# Nanobody edits against a DUF3459 domain-containing protein from Mediterraneibacter

Target: MKSAKRERKYRKRLDTILNFYKKLIQLRKKLPVIANGTIRFLDEESEGVIGYVRELEGTKLVVLCNLCEEENKVVWQSEWDSYELLLGNYSDGKVDGTLRPYECKVMRSI

Starting nanobody, numbered sequentially like the target: QVQLVESGGGLVQAEGSLRLSCLVSGDEFNTYAVGWYRQAPGKQREFVARILSNGNILYADSVRGRFTISKDNSKKTLYLQMGSLQPEDTAVYYCRLASIDDYWGQGTQVTVSS

Computed backbone of the complex, before any changes:
């Protein structure tokens, strides 16, 4: 039935977000900006997207997560074009202003 | 575990060319930024060139126009084509894969004679 297939699809995608979050918690030990940095949320008008910036001593870390099964766009800031992807739950490493279903990524300045 | 192995270094005369290669083990090569750094005797390691996950390429000002970075995802190999080499380019060149674990190769020596 459609609801059972849809529920299995959602469950797999939610598990992907949970695994991403587990890795992000482990990053705390390696990255002082996660443990001690300031935090500023981005684009609070997007209900399905969580975005925030951590900053410590000139290092910025941008976290973007799409909590929806629909594709969402973020307000892309030009400085992010030079940031390095540190962690993502899609294996192709695509980094642009579009977040695919349940896509999460962490990017670092410099 | 990701491993990076550089090759292609050597002795070359000024104005000469060399092509460096870096073989990367693991699928992380296709996901994360890869790049080249170098360290001259008595100096700190410095950025040379990198390819970001989005495909954008960045060069240090000192090598722009002379060096070309590229990669072959099917071979998991990163390249640095170095042209118009100068004695100041003499260094150990390191391959880097920039993820949360930040992997480095052991380096390959490039020596440019005047």
């Amino acid at each position: 039935m459609k609801s059972a297939k849809r529920e299995r699809k959602y469950r797999k995608r939610l598990d992907t977000i949970l695994n991403f979050y587990k890795k992000l918690i482990q990053l705390r030990k390696k990255l002082p900006v996660i443990a001690n940095g300031t935090i500023r949320f981005l684009d609070e008008e997007s209900e399905g997207v969580i975005g925030y910036v951590r900053e410590l001593e000139g290092t910025k870390l941008v976290v973007l997560c799409n909590l929806c099964e629909e594709e969402n766009k973020v307000v892309w800031q030009s400085e992010w074009d030079s940031y390095e992807l540190l962690l993502g739950n899609y294996s192709d490493g695509k980094v642009d202003g579009t977040l695919r279903p349940y896509e999460c990524k962490v990017m670092r300045s410099i | 575990q990701v491993q990076l192995v550089e090759s292609g270094g050597g002795l070359v005369q000024a104005e000469g060319s060399l092509r460096l290669s870096c073989l990367v083990s693991g699928d992380e090569f296709n996901t994360y930024a890869v790049g080249w750094y170098r360290q001259a005797p008595g100096k700190q390691r410095e950025f040379v060139a990198r390819i970001l996950s989005n495909g954008n390429i960045l060069y240090a000002d000192s090598v722009r126009g002379r060096f070309t970075i590229s990669k072959d995802n099917s071979k998991k190999t990163l390249y640095l084509q170095m042209g118009s080499l100068q004695p100041e380019d003499t260094a150990v060149y390191y391959c880097r894969l920039a993820s949360i674990d930040d992997y480095w190769g052991q380096g390959t020596q490039v020596t440019v004679s005047s």

All structures and outcomes here are computed predictions, not assay measurements.

## Step 1: R96G

Problem: Would the binder bind better or worse after R96G?

Solution: Worse, by prediction. Arg96 in CDR3 forms a salt bridge with target Glu84, while lying near the target's like-charged Arg108. Glycine leaves no reliable binding pose, suggesting that the bridge outweighs the repulsion. The starting design remains the parent, the best so far.

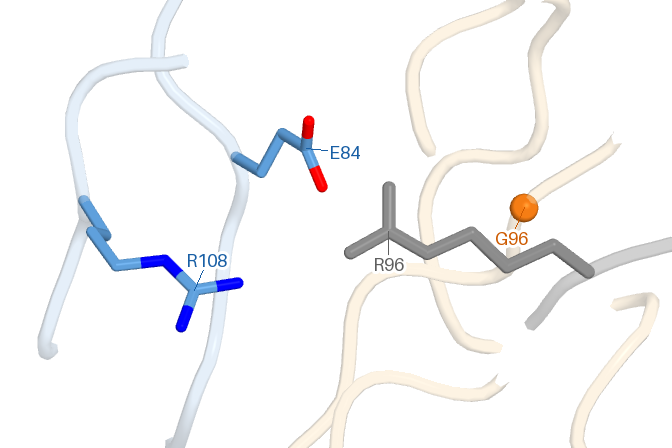
R96G near target Glu84 and Arg108, with the old side chain gray, the new one orange and target residues blue. These views use one predicted model apiece and draw its polar contacts as dashes; a bond that most other predictions lack is treated as absent in the text.

## Step 2: N56I

Problem: Would the N56I variant bind more weakly than the parent, or more strongly?

Solution: More weakly, the prediction suggests. Asn56 in CDR2 hydrogen-bonds to the backbone of target Asp81. Isoleucine's side chain cannot do this, which may explain the uncertain placement. Asn56 stays.

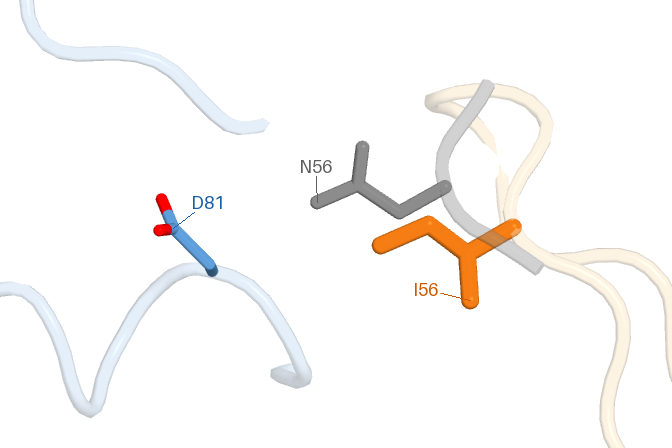
N56I beside target Asp81.

## Step 3: T31P, S99M and I100K

Problem: Are T31P, S99M and I100K together a gain or a loss?

Solution: Seemingly a loss in predicted binding. Thr31 in CDR1 hydrogen-bonds to the target's Ser91 backbone and touches its Gly93. In CDR3, Ser99 grazes target Leu85 and Leu86, while Ile100 rests against target Leu27 and bonds backbone to backbone with Leu86. Proline removes a hydroxyl and lysine brings charge to a greasy site, but neither can be singled out. No dependable pose emerges, and the parent stands.

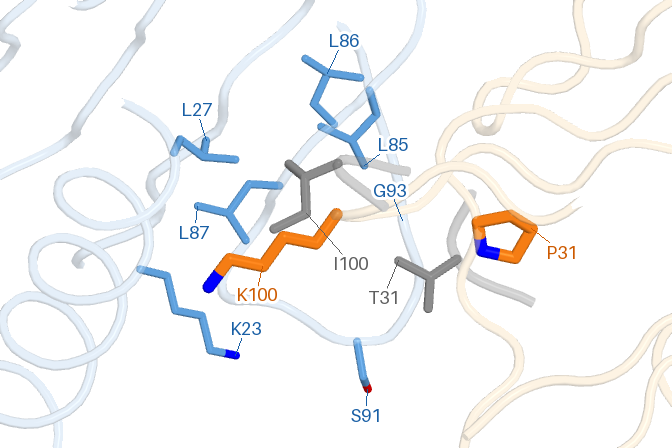
I100K and T31P overlaid on the parent's pose, near target Leu27, Leu86, Ser91 and Gly93.

## Step 4: I100M

Problem: Does I100M leave binding unchanged?

Solution: No, predicted binding goes up. Met100 keeps isoleucine's contact with target Leu27 and its backbone bond to Leu86, and also reaches Lys23 and Gln26 on the target helix. The longer, flexible side chain probably fits this surface more fully. I100M is carried forward.

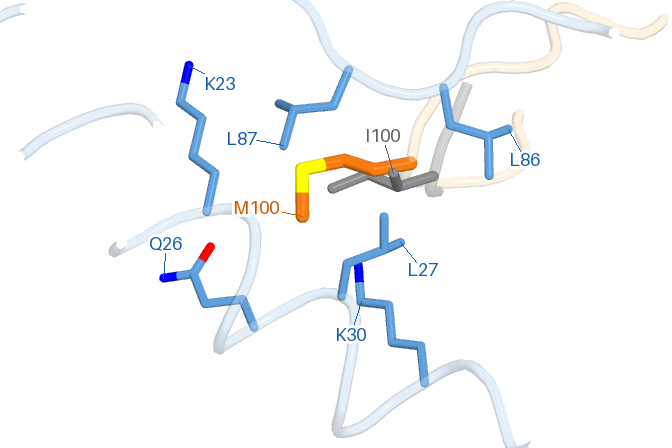
I100M among target Lys23, Gln26, Leu27 and Leu86.

## Step 5: T31N

Problem: What does T31N do to affinity?

Solution: It lowers predicted affinity sharply. Thr31's hold on the target loop at Ser91 and Gly93 gives way to an unresolved pose. Asparagine can also hydrogen-bond, so threonine's compact shape may matter here. Thr31 stays.

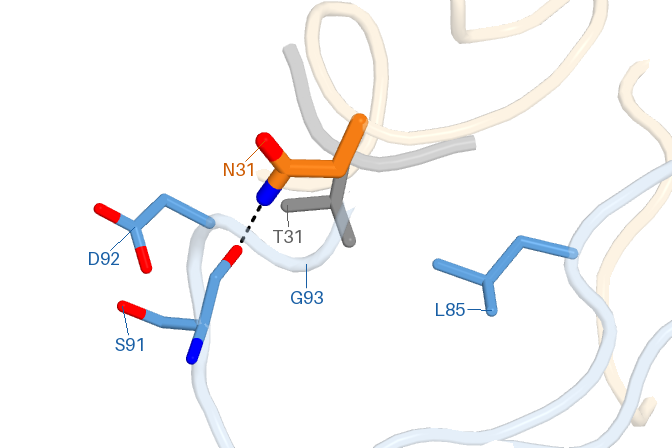
T31N beside target Ser91 and Gly93.

## Step 6: S99R

Problem: Quick check on S99R: gain, loss or wash?

Solution: A large predicted loss. Ser99 only brushes target Leu85 and Leu86, so lost contacts hardly explain why the arginine variant fails to settle. A charge beside these leucines may be costly. The edit is dropped.

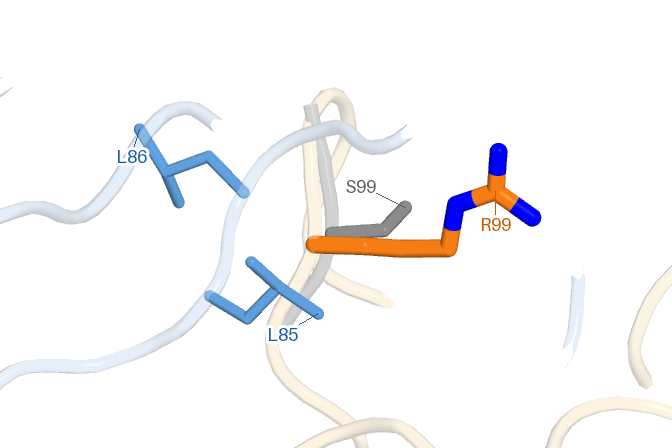
S99R near target Leu85 and Leu86.

## Step 7: Y32L

Problem: Would binding be better or worse after Y32L?

Solution: Much worse, as modelled. Tyr32 in CDR1 lies against Leu85 and Leu86 on a target strand. Leucine is hydrophobic but shorter and lacks the flat ring, perhaps explaining why no clear pose is found. Tyr32 stays.

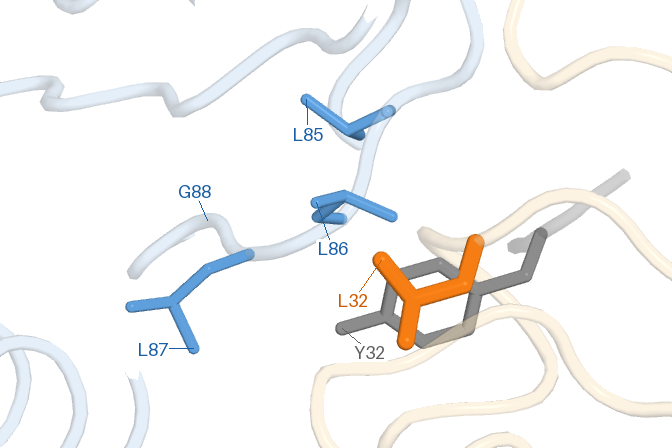
Y32L beside target Leu85 through Gly88.

## Step 8: Y32W

Problem: Would the Y32W variant bind more weakly or more strongly?

Solution: Far more weakly, according to the prediction. Tryptophan offers the same target leucines an aromatic surface, yet its placement is unreliable too. The site seems to need tyrosine's particular size or its hydroxyl. The parent is unchanged.

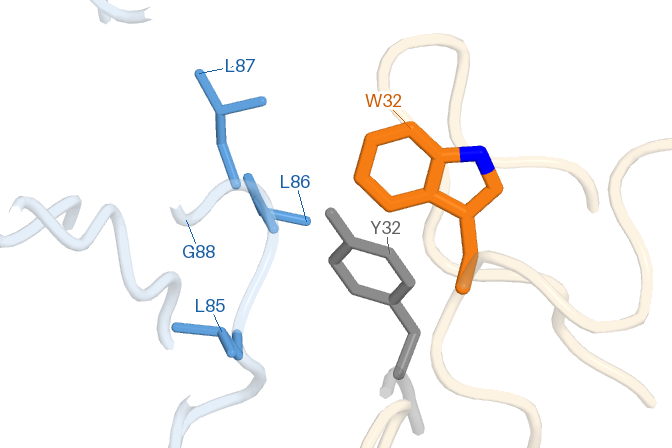
Y32W beside target Leu85 through Gly88.

## Step 9: A33N

Problem: Would you call A33N a gain or a loss?

Solution: Seemingly a gain in computed binding. Ala33 in CDR1 hardly reaches target Glu84, whereas Asn33 sits against it and hydrogen-bonds to the target's Leu85 backbone. The binder's Tyr32 and Met100 now also touch target Leu87, and Thr31 leans on target Ser91, although Arg50 loses packing against Glu84. The benefit may come from this wider reseating. A33N is kept.

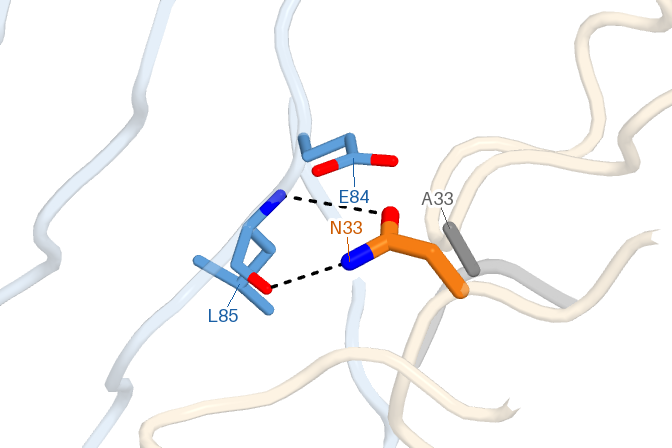
A33N beside target Glu84 and Leu85.

## Step 10: N54D, L58A and S99N

Problem: Do N54D, L58A and S99N leave binding unchanged?

Solution: No, predicted binding falls steeply. In CDR2, Asn54 hydrogen-bonds to the target's Asp81 backbone and touches its Val95, while Leu58 meets target Ser82. Aspartate could repel Asp81, alanine removes packing surface, and asparagine enlarges the lightly engaged Ser99. The pose becomes doubtful, with no single cause isolated. None is kept.

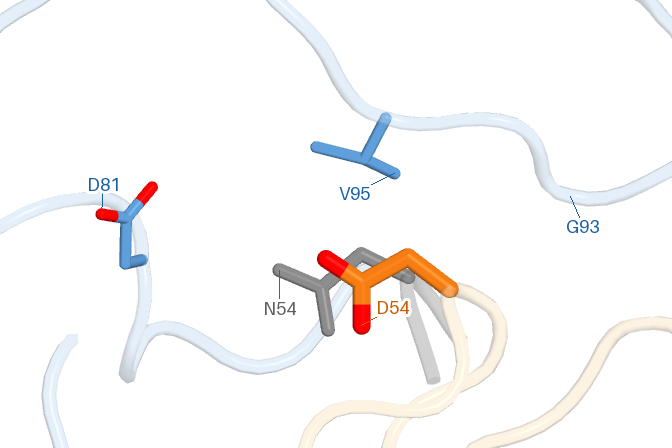
N54D overlaid on the parent's pose, near target Asp81, Gly93 and Val95.

## Step 11: S99E

Problem: What does S99E do to affinity?

Solution: It greatly lowers computed affinity. Glutamate replaces serine's faint contact with target Leu85 and Leu86, and no trustworthy pose results. Since arginine also fares badly, this spot may dislike either charge. Ser99 stays.

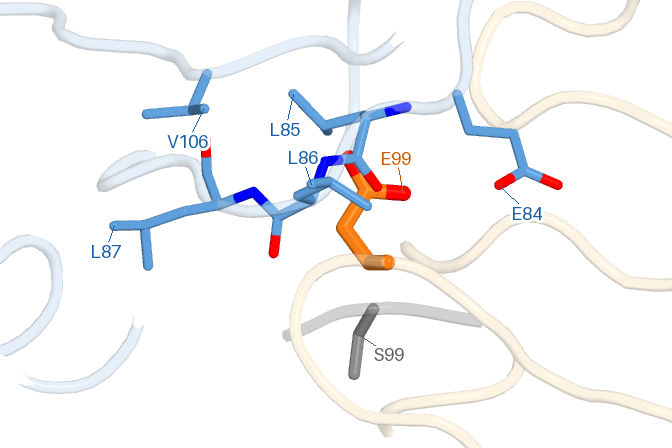
S99E overlaid on the parent's pose, near target Glu84 through Leu87 and Val106.

## Step 12: S99Y

Problem: Quick check on S99Y: gain, loss or wash?

Solution: A predicted wash. Tyr99 reaches farther than serine and hydrogen-bonds to target Lys23. Binder Arg50 and Ser53 gain contact with target Glu84 and Gly93 respectively, but Asn54 loses its bond to target Asp81, so the changes may cancel. Bulk itself appears tolerable at position 99. The parent stands.

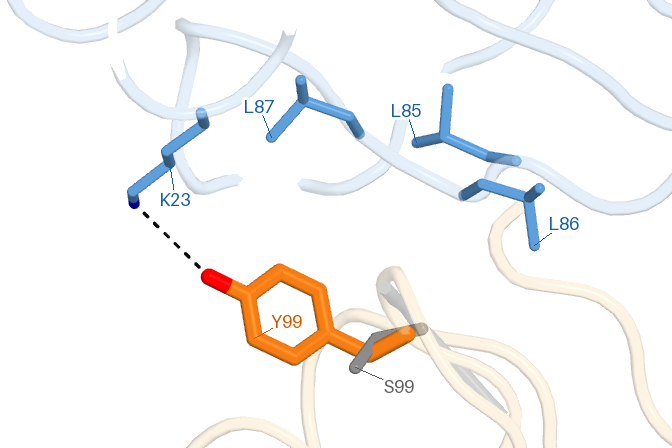
S99Y near target Lys23, Leu85 and Leu86.

## Step 13: R50K, L52S and S99Y

Problem: Would binding be better or worse after R50K, L52S and S99Y?

Solution: Better, by prediction. In CDR2, Lys50 keeps arginine's salt bridge to target Glu84 but not its contact with Ile110. Ser52 gives up leucine's contacts with target Ser82, Tyr83 and Glu84, and Tyr99 again bonds to target Lys23.

Elsewhere, binder Asn54 and Asn56 release the target's Asp81 backbone, Asn54 bonds to its Val95 backbone, and Ser53 meets its Gly93. Binder Asp101 loses a salt bridge to target Lys30, while Asp102 gains one to target Arg108. S99Y alone is neutral, so the smaller CDR2 residues may permit a better fit, though neither is tested separately. All three edits are carried forward.

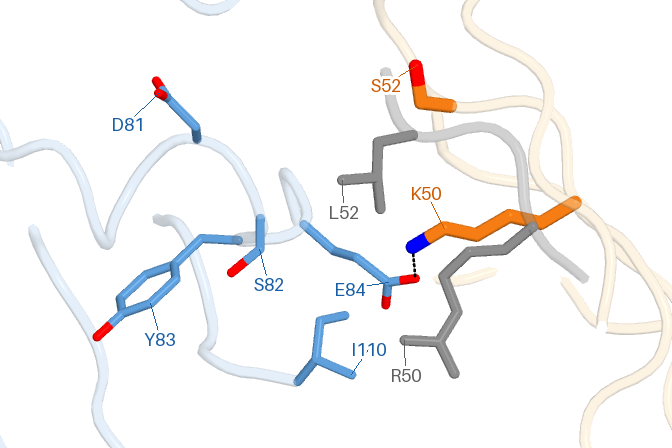
L52S and R50K near target Ser82, Tyr83, Glu84 and Ile110.

## Step 14: K50I

Problem: Would the K50I variant bind more weakly or more strongly?

Solution: Much more weakly, as computed. Lys50 pairs with target Glu84, whereas uncharged isoleucine only skims it. Losing the salt bridge is the likely cause. Lys50 stays.

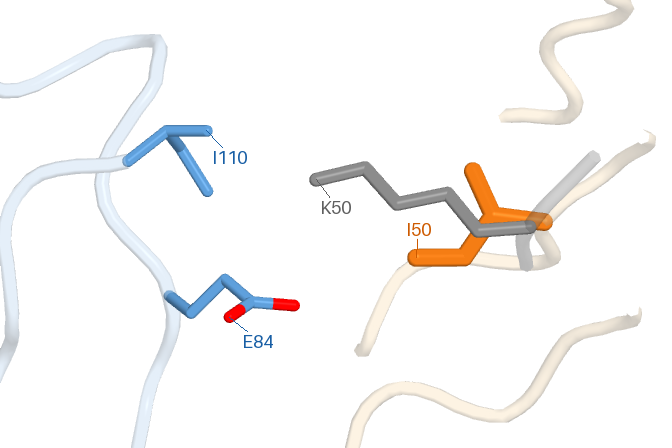
K50I near target Glu84 and Ile110.

## Step 15: K50Q, N54T and D102E

Problem: Are K50Q, N54T and D102E together a gain or a loss?

Solution: Seemingly a heavy loss in predicted binding. Glutamine removes the charge facing target Glu84, threonine replaces the amide bonded to target Val95, and glutamate lengthens the CDR3 partner of target Arg108. The pose is uncertain. K50I makes the lost charge a suspect, but the effects cannot be separated. The parent remains.

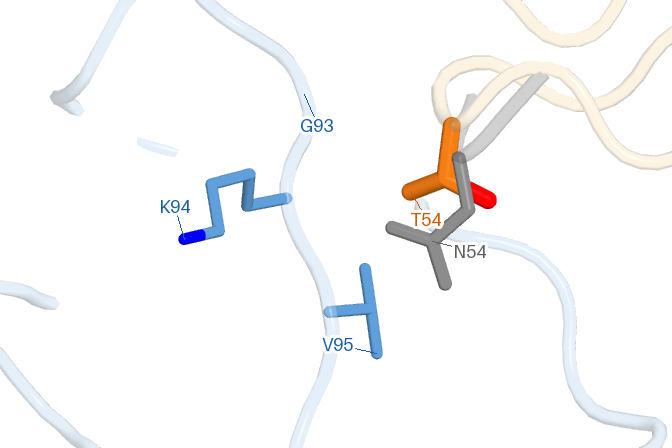
N54T overlaid on the parent's pose, near target Gly93, Lys94 and Val95.

## Step 16: N33A

Problem: Does N33A leave binding unchanged?

Solution: Yes, predicted binding is about the same. Ala33 loses the hydrogen bond to target Leu85 but still rests against Glu84. Asparagine's earlier advantage apparently depends on its surroundings, and this parent may sit well without the bond. With no gain from reverting, Asn33 stays.

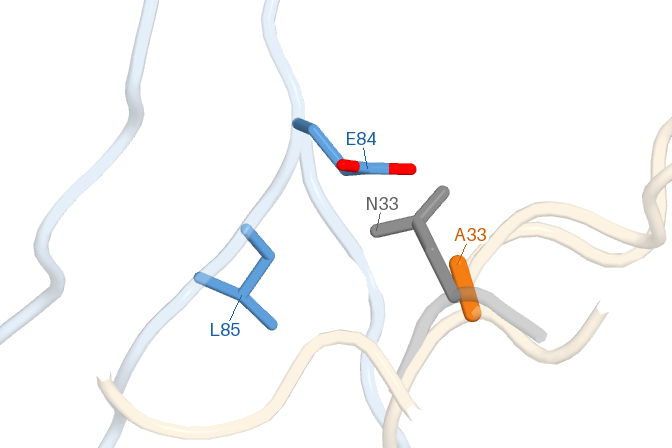
N33A beside target Glu84 and Leu85.

## Step 17: N33K, Y99S and D101L

Problem: What do N33K, Y99S and D101L do to affinity?

Solution: They lower predicted affinity severely, leaving no credible pose. Lysine replaces the amide bonded to target Leu85, serine removes the hydroxyl's reach to target Lys23, and leucine replaces an acid touching target Lys30. Earlier parents tolerate Ser99, which casts suspicion on the other edits without proving it. All are dropped.

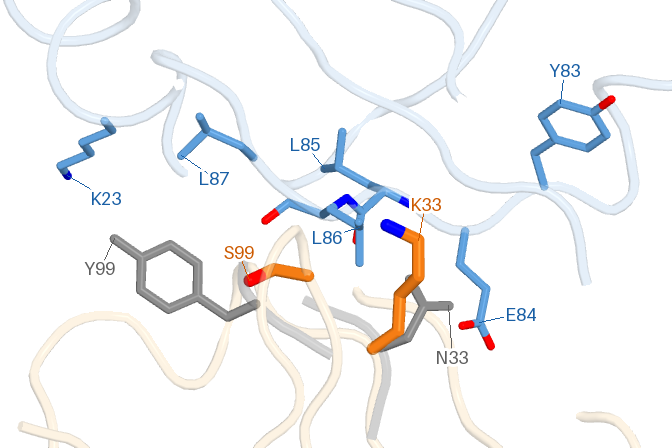
N33K and Y99S overlaid on the parent's pose, near target Lys23, Glu84 and Leu85.

## What this target wants

The best design comes from step 13 and carries A33N, R50K, L52S, S99Y and I100M. It is predicted to bind far better than the start, with a confidently modelled interface.

Final nanobody: QVQLVESGGGLVQAEGSLRLSCLVSGDEFNTYNVGWYRQAPGKQREFVAKISSNGNILYADSVRGRFTISKDNSKKTLYLQMGSLQPEDTAVYYCRLAYMDDYWGQGTQVTVSS

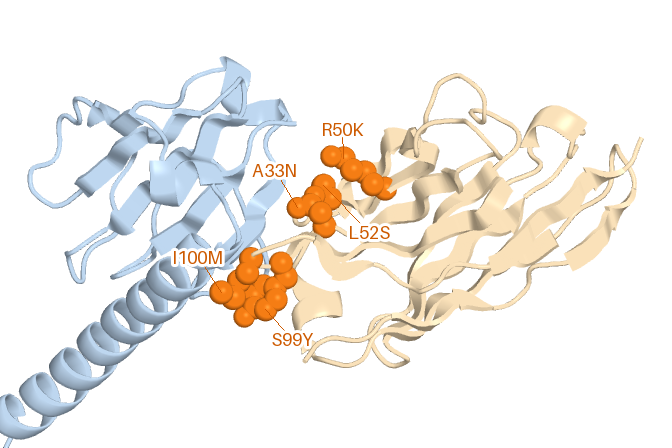
The final complex, with the target pale blue, the binder pale orange and side chains that differ from the start as orange spheres.

The predictions favor positive charges at binder positions 50 and 96, both paired with target Glu84. They favor Tyr32, which covers target Leu85 through Leu87 and hydrogen-bonds to the Gly88 backbone. At position 100 they prefer flexible, hydrophobic methionine, which spans the target's helix and strand while bonding backbone to backbone with Leu86.

Small polar residues line the target loop, with Thr31, Ser53 and Asn54 bonding to the backbones of target Ser91, Gly93 and Val95 respectively. Binder Asp102 pairs with target Arg108, though its value is never isolated. Position 33 accepts asparagine or alanine in the final setting, and position 99 accepts serine or tyrosine in an earlier one.

The predictions argue against removing the charge at 50 or 96, adding a charge at 99, swapping Tyr32 for leucine or tryptophan, and replacing Thr31 with asparagine. Isoleucine at 56 is also disfavored, at least in the starting design.